Mutating a minibinder against a titin-like protein

The target was a titin-like protein from Neoptera, possibly a single domain of it.

Target sequence: MANISVSAPEIQEVLPKVTPLKDIVVNEGQPAAFRAQVTGKPVPKVSWYREGALIPTSPDFQMSFEGTTASLVLNTTYEEDSGLFTLRAVNSAGQVESTARLTVKSKD

Starting binder sequence: SREEEERLERLIEEAAEEIMALIEEAQKEPEPTTVTLKAEIMGLPVTITLTVDPEIDEYSKETIARLIRRQVRKREKERRRRERRRRRRR

Backbone model:
């Protein structure tokens, strides 16, 4: 009679990988969106920062992570939104970041 | 005016402090929750809604104040557009 044993599956961890964010230049009032592909095992948790401060999810800063696409969308931009935006992806294997600049030009 | 700008900043700061208090209470819940503040700032109604993840302890008043200012500017632009359309018709 053959012994049957069930071992826990081997957990493969993969450090997060993100595609580089691209700088964005828009006129005030136009929308802006940052998008990146994010992979890793376990699936990374993503967070967005502006000038080093966490951006909470809100209707003004809409965030999604569907499939492998992480997105931050500003439906309307104001000049004071200008600055460095950072996507951080974290899982049990580690973390990676990508940073890009949003420039919102004044209408005047 | 400079006086109006200073008053606006004080009101925004007060609203941000209120939202920070709501965040602190929401962080006591085990799962993400939504906080909402409804306020009137310089005669403009603003509603600030955000999701609070209790595993995150990086919320800052400065970022919240920026959200409030964005809403104030949004409401101000909407009011100006309505006033232009009304004048053009009559």
């Amino acid at each position: 009679m053959a012994n049957i044993s069930v071992s826990a599956p081997e957990i493969q961890e993969v450090l997060p990988k993100v595609t580089p964010l691209k700088d964005i230049v828009v006129n005030e009032g136009q929308p802006a969106a940052f998008r990146a592909q994010v992979t890793g095992k376990p699936v990374p948790k993503v967070s967005w920062y502006r000038e080093g401060a966490l951006i909470p999810t809100s209707p003004d800063f809409q965030m999604s992570f569907e499939g492998t696409t992480a997105s931050l969308v500003l439906n309307t931009t104001y000049e004071e939104d200008s600055g460095l935006f950072t996507l951080r992806a974290v899982n049990s294997a580690g973390q990676v970041e990508s940073t890009a600049r949003l420039t919102v030009k004044s209408k005047d | 005016s400079r006086e109006e700008e200073e008053r606006l900043e004080r009101l925004i700061e007060e609203a941000a402090e209120e939202i920070m208090a709501l965040i602190e209470e929401a962080q006591k819940e085990p799962e993400p929750t939504t906080v909402t503040l409804k306020a009137e700032i310089m005669g403009l109604p603003v509603t600030i809604t955000l999701t609070v993840d209790p595993e995150i302890d990086e919320y800052s008043k400065e970022t919240i104040a920026r959200l409030i200012r964005r809403q104030v500017r949004k409401r101000e632009k909407e009011r100006r557009r309505r006033e232009r359309r009304r004048r053009r018709r009559r």

All structures and effects on binding here were computed predictions, not measurements.

The first candidate changed binder serine 60 to tyrosine and was predicted to hold the target about as tightly as the starting design, which remained the reference. Ser60, in a loop, had only grazed target Ala53, and the larger ring found no steady partner.

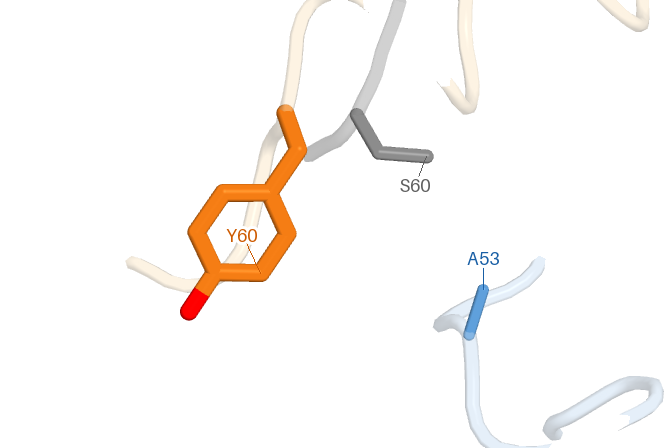
Serine 60 to tyrosine near target Ala53, with the old side chain gray, the new one orange and the target blue. Each close-up shows one of several predicted models, with close polar atoms joined by dashes; the text counts only contacts that most of the models share.

The threonine 63 to methionine candidate had improved predicted binding and became the reference. Thr63, in the binder's second helix, had rested against target Pro56, whereas methionine reached target Ile55 and Phe61. Binder Leu67 also gained contact with target Pro56. A longer, flexible, nonpolar side chain probably suited this hydrophobic patch better.

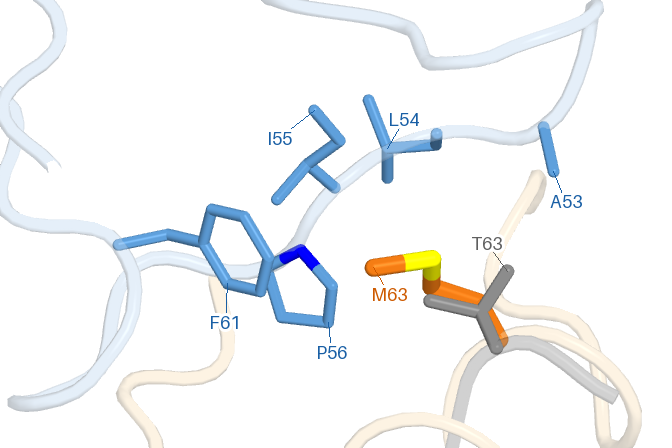
Threonine 63 to methionine, with target Ile55, Pro56 and Phe61.

With leucine 50 changed to phenylalanine, predicted binding was weaker than for the reference, so leucine stayed. Leu50, on the binder's second strand, had lain against target Pro56, and the candidate could not be placed on the target with confidence. The rigid ring may have been too bulky there.

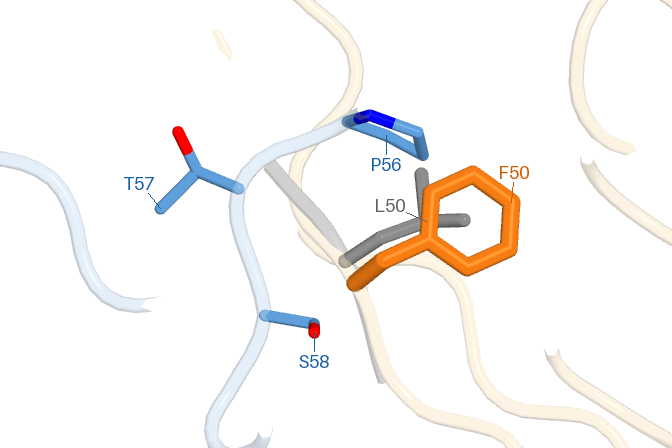
Leucine 50 to phenylalanine, with target Pro56, Thr57 and Ser58.

After glutamate 55 was changed to leucine, the binder was predicted to hold on more loosely, and the mutation was dropped. The loop glutamate had only brushed target Lys45, and leucine made no steady contact. Losing a weak charge attraction may have mattered, but the contacts explained little.

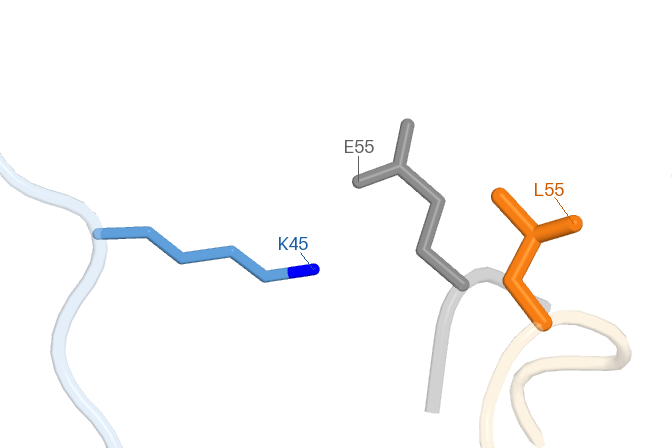
Glutamate 55 to leucine, with target Lys45.

The candidate combining tyrosine 59 to glycine, serine 60 to isoleucine and arginine 70 to histidine had greatly impaired predicted binding and was set aside. Binder Tyr59 had covered target Leu54 and Pro56. Arg70, on the binder's second helix, had formed salt bridges with target Asp60 and Asp81, lain against target Phe61 and Tyr78, and hydrogen-bonded to the target backbone at Thr76. No reliable complex emerged. Glycine has no side chain to pack, and histidine is shorter than arginine and mostly neutral, but no mutation could be blamed individually.

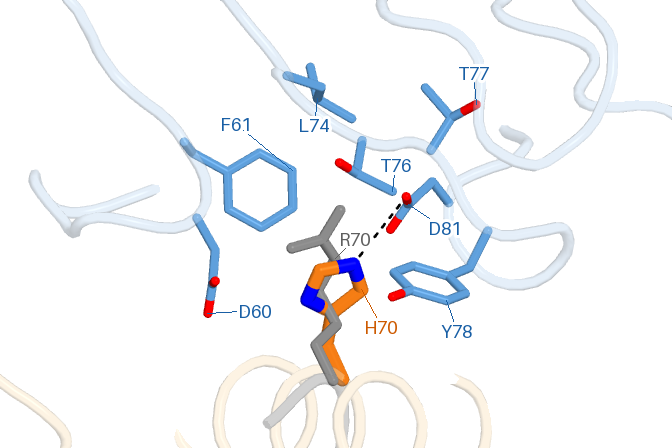
Arginine 70 to histidine, with target Asp60, Phe61, Thr76, Tyr78 and Asp81.

With arginine 66 changed to tyrosine, predicted binding was far stronger, and this candidate became the reference. Arg66, on the binder's second helix, had made a salt bridge to target Asp81 and a hydrogen bond to the backbone of target Glu80, but its positive charge sat close to target Arg50. Tyrosine packed against target Arg50, Phe61 and Asp81 and hydrogen-bonded to that aspartate. The neutral ring probably relieved repulsion while keeping a polar link. Binder Met63 meanwhile traded target Phe61 for Ala53 and Leu54.

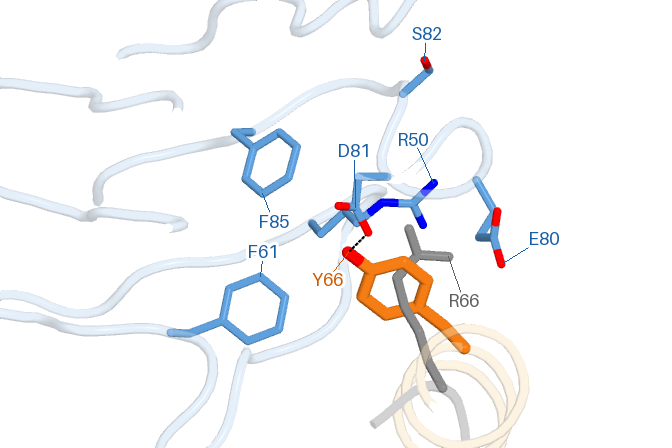
Arginine 66 to tyrosine, with target Arg50, Phe61, Glu80 and Asp81.

After arginine 84 was changed to glycine, the binder was expected to hold on about as tightly as the reference, which was retained. Neither residue, far along the second helix, made steady contact with the target.

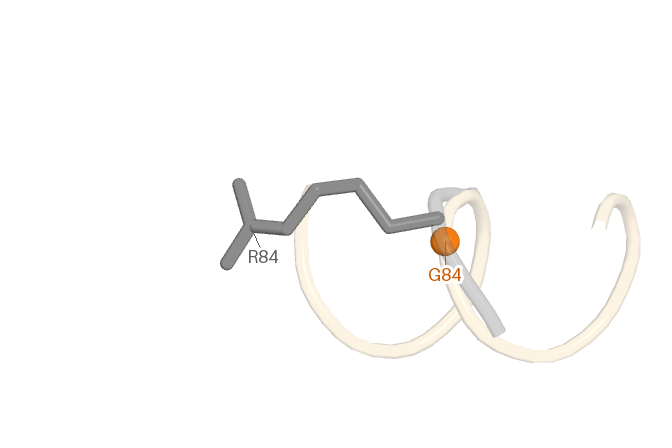
Arginine 84 to glycine, with no target residue close enough to draw.

The candidate pairing alanine 15 to phenylalanine with isoleucine 64 to methionine had improved predicted binding, and both mutations were carried forward. Position 15, in the binder's first helix, had no steady target contact before or after. In the second helix, Met64 just reached target Pro56, which isoleucine had not engaged, and binder Tyr59 regained a contact with target Leu54. These small changes did not clearly explain the gain or show which mutation produced it.

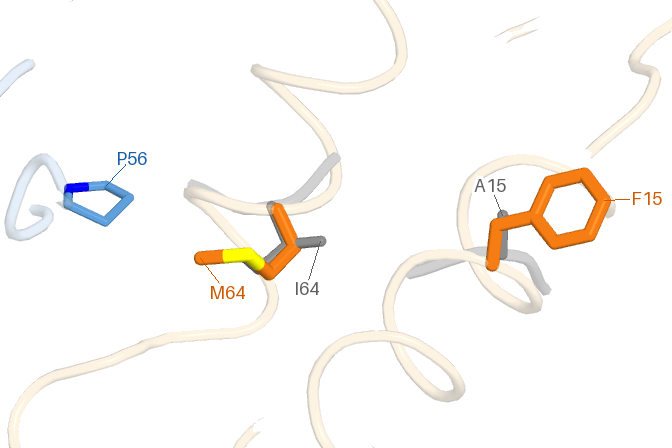
Isoleucine 64 to methionine and alanine 15 to phenylalanine, with target Pro56.

With tyrosine 66 to arginine and lysine 77 to glutamate in place, predicted binding was far weaker, and neither was kept. The candidate had no dependable placement on the target. It lacked the ring that had met target Arg50, Phe61 and Asp81, and it reversed the charge of binder Lys77, which had paired with target Glu28. Either mutation could have brought like charges together.

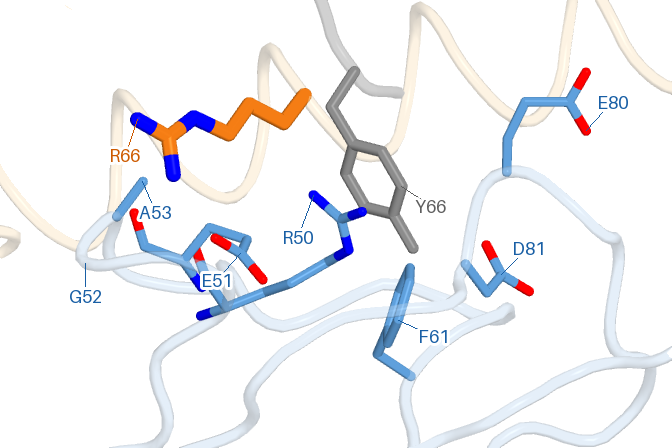
Tyrosine 66 to arginine, laid onto the earlier design's pose, with target Arg50, Phe61 and Asp81.

After glutamate 58 was changed to alanine and leucine 67 to valine, the binder was predicted to hold on more loosely, so the reference stood. Glu58, in the binder's loop, had hydrogen-bonded to target Tyr49, formed a salt bridge with target Arg88 and touched target Leu54. Alanine kept only the leucine contact. Binder Leu67 had packed against target Pro56 and Phe61, while the shorter valine scarcely reached the latter. Binder Arg70 also lost its salt bridge to target Asp60. Either shortening could have contributed.

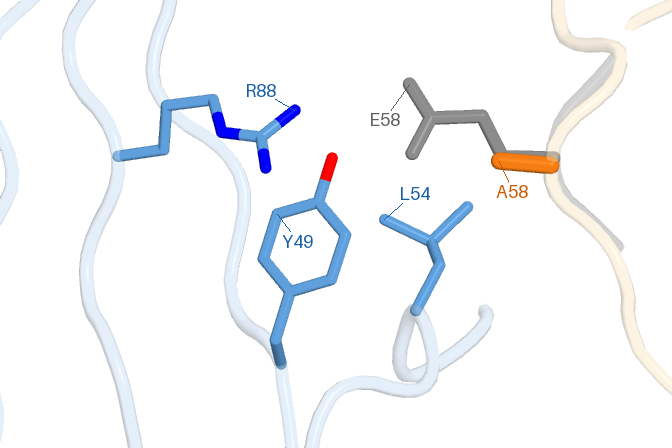
Glutamate 58 to alanine, with target Tyr49, Leu54 and Arg88.

The candidate carrying tyrosine 59 to phenylalanine, tyrosine 66 to valine and glutamine 71 to aspartate had severely impaired predicted binding and was discarded. Its position on the target was uncertain. Valine could offer neither the reach of binder Tyr66 nor its hydrogen bond to target Asp81. Binder Gln71 had hydrogen-bonded to target Asp60, an unlikely partner for another aspartate, while position 59 lost only a hydroxyl. Their effects could not be separated.

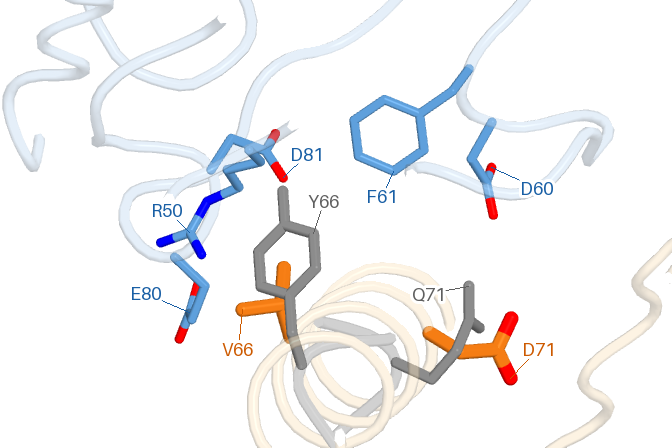
Tyrosine 66 to valine and glutamine 71 to aspartate, with target Arg50, Asp60, Phe61 and Asp81.

With tyrosine 66 to arginine and leucine 67 to glutamine in place, computed binding was far weaker, and the reference was unchanged. Both original side chains had leaned on target Phe61, and no trustworthy complex was obtained without them. Charged and polar replacements presumably covered that nonpolar ring poorly.

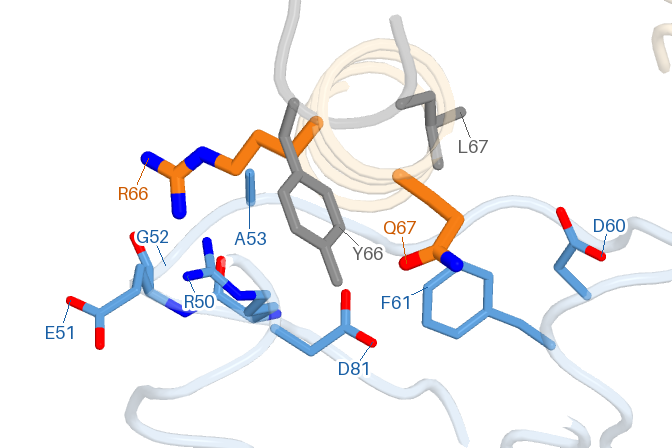
Tyrosine 66 to arginine and leucine 67 to glutamine, laid onto the earlier design's pose, with target Arg50, Asp60, Phe61 and Asp81.

After the mutations glutamate 29 to arginine, glutamine 71 to aspartate and lysine 77 to leucine, the binder was predicted to hold on more tightly, and all three entered the reference. Binder loop position 29 made no steady target contact either way, and Asp71 gave up the hydrogen bond to target Asp60. Leu77, on the binder's second helix, lost the salt bridge to target Glu28 but still lay against that residue and target Tyr78, whose ring may suit a nonpolar neighbor. Binder Thr49 gained contact with target Pro59, and binder Arg73 exchanged a salt bridge to target Glu80 for a hydrogen bond to target Ser106. No single mutation could be credited.

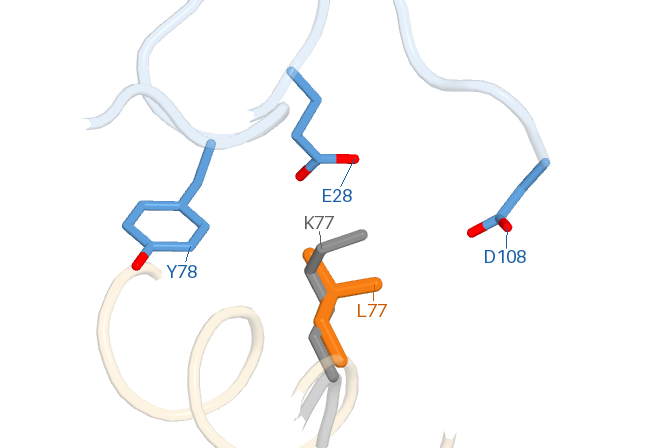
Lysine 77 to leucine, with target Glu28, Tyr78 and Asp108.

The candidate with glutamate 58 to tyrosine and tyrosine 66 to serine had greatly impaired predicted binding and was not adopted. Binder Tyr58 still touched target Tyr49 and Leu54, but lacked the hydrogen bond to the former and the salt bridge to target Arg88. Binder Ser66 only skimmed target Arg50 and no longer reached target Phe61 or Asp81. Losses at both sites plausibly contributed.

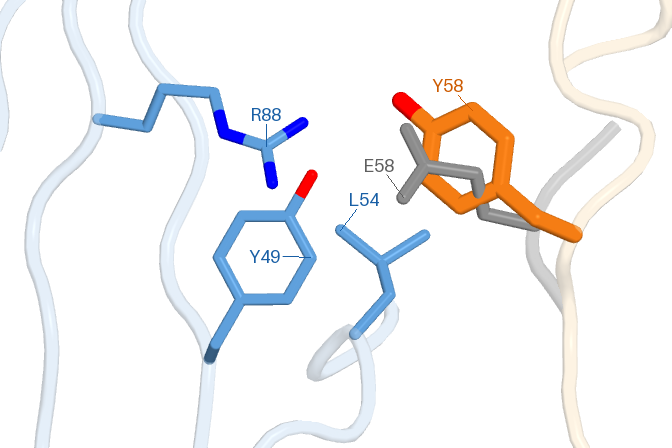
Glutamate 58 to tyrosine, with target Tyr49, Leu54 and Arg88.

With threonine 51 to methionine, tyrosine 66 to tryptophan and arginine 73 to histidine in place, predicted binding was weaker, and none was kept. Binder Met51 preserved the strand's hydrogen bond to target Thr57, a link between backbones. Binder Trp66 kept the tyrosine's packing partners and added target Ile55 and Glu80, but hydrogen-bonded to that glutamate's backbone instead of target Asp81. Binder His73 hydrogen-bonded to target Glu28 and Glu80, where arginine had formed salt bridges with target Glu28, Glu79 and Asp108. Broader packing apparently did not offset the losses, though tryptophan's own effect was not isolated.

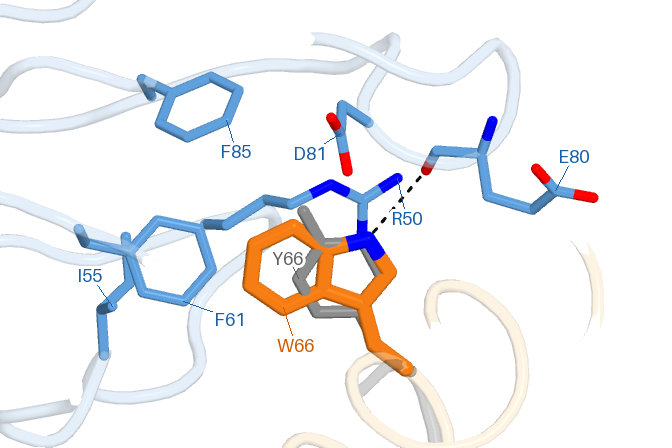
Tyrosine 66 to tryptophan, with target Arg50, Ile55, Phe61, Glu80 and Asp81.

After leucine 67 was changed to tyrosine, the binder was predicted to hold on far more loosely, so leucine remained. It had fitted against target Pro56 and Phe61, whereas the candidate could not be positioned reliably. The space probably could not accommodate a larger ring with a polar tip.

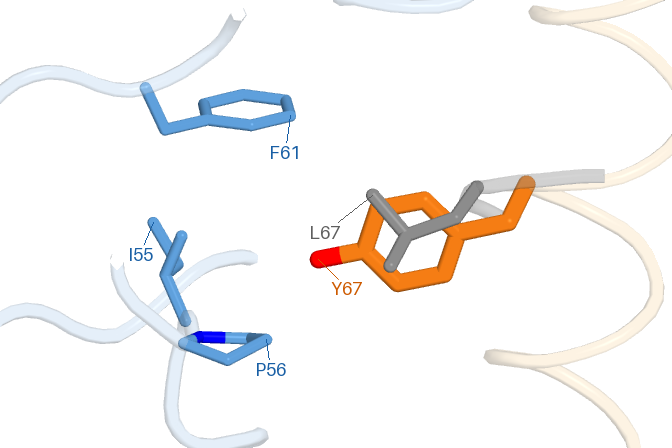
Leucine 67 to tyrosine, with target Ile55, Pro56 and Phe61.

The candidate with tyrosine 66 to arginine alone had severely impaired predicted binding and was dropped. No convincing arrangement replaced the tyrosine's contacts with target Arg50, Phe61 and Asp81. The result was consistent with lost ring packing and renewed repulsion from target Arg50, and suggested that this mutation could have sufficed to weaken the two earlier candidates that carried it.

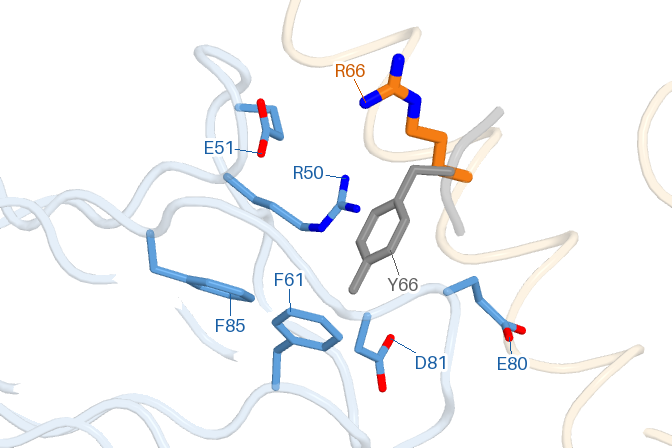
Tyrosine 66 to arginine, with target Arg50, Phe61, Glu80 and Asp81.

With glutamate 58 to aspartate, tyrosine 66 to glutamine and arginine 80 to aspartate in place, modelled binding was far weaker, and the reference stood. The shorter binder Asp58 kept the hydrogen bond to target Tyr49 but lost the salt bridge to target Arg88. Binder Gln66 touched target Arg50 and bonded to the backbone of target Glu80, without engaging target Phe61 or Asp81. Reversing the charge at binder position 80 removed a salt bridge to target Asp108. Any of these losses might have mattered.

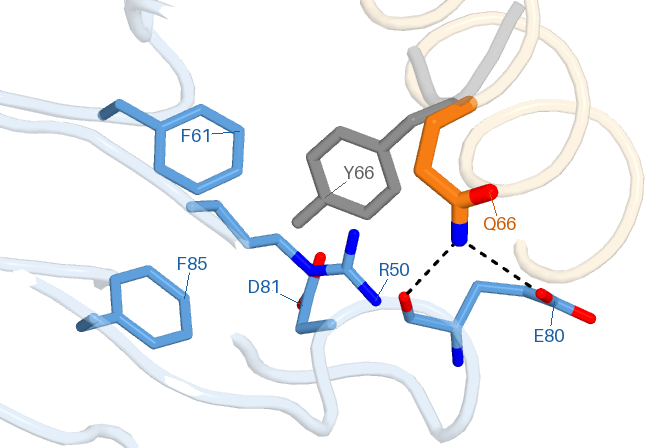
Tyrosine 66 to glutamine, with target Arg50, Phe61, Glu80 and Asp81.

The best design overall carried alanine 15 to phenylalanine, glutamate 29 to arginine, threonine 63 to methionine, isoleucine 64 to methionine, arginine 66 to tyrosine, glutamine 71 to aspartate and lysine 77 to leucine. It was predicted to bind far better than the starting design, with a confidently modelled interface.

Final binder sequence: SREEEERLERLIEEFAEEIMALIEEAQKRPEPTTVTLKAEIMGLPVTITLTVDPEIDEYSKEMMAYLIRRDVRKRELERRRRERRRRRRR

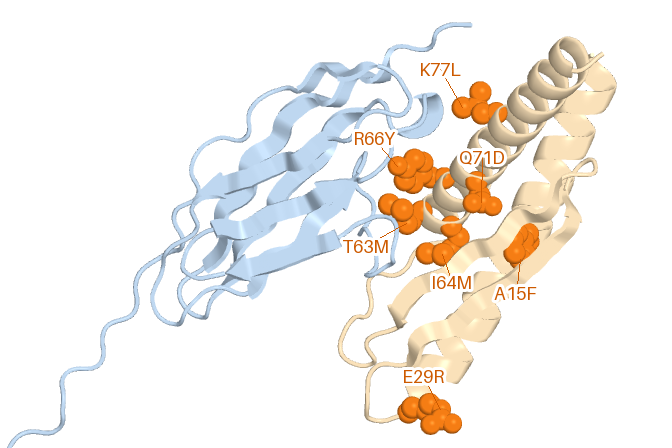
The whole final complex, with the target pale blue, the binder pale orange and the side chains that differ from the start as orange spheres.

Against this target, the predictions favored a binder that covered the nonpolar patch of target Leu54, Ile55, Pro56 and Phe61 with side chains of matching size. Methionine did better than threonine at binder position 63, while leucine did better than the aromatic residues tried at 50 and 67. The clearest preference was for tyrosine at binder position 66, a neutral ring lying against target Arg50 and Phe61 while hydrogen-bonding to target Asp81. Arginine there was disfavored on its own, and valine, serine, glutamine and tryptophan appeared only in poorer candidates that also carried other mutations.

Around that center, the favored designs kept a backbone hydrogen bond from binder position 51 to target Thr57, binder Tyr59 against target Pro56, and binder Glu58 reaching target Tyr49 and Arg88. Binder arginines at 70, 73 and 80 faced the target's acidic Asp60, Asp81, Glu28, Glu79 and Asp108. Support for these outer positions was less direct, since they were changed only in combination. The predictions argued for keeping those charge pairs, along with binder Glu55, and for avoiding positive charge beside target Arg50 or bulky rings in place of the leucines on target Pro56.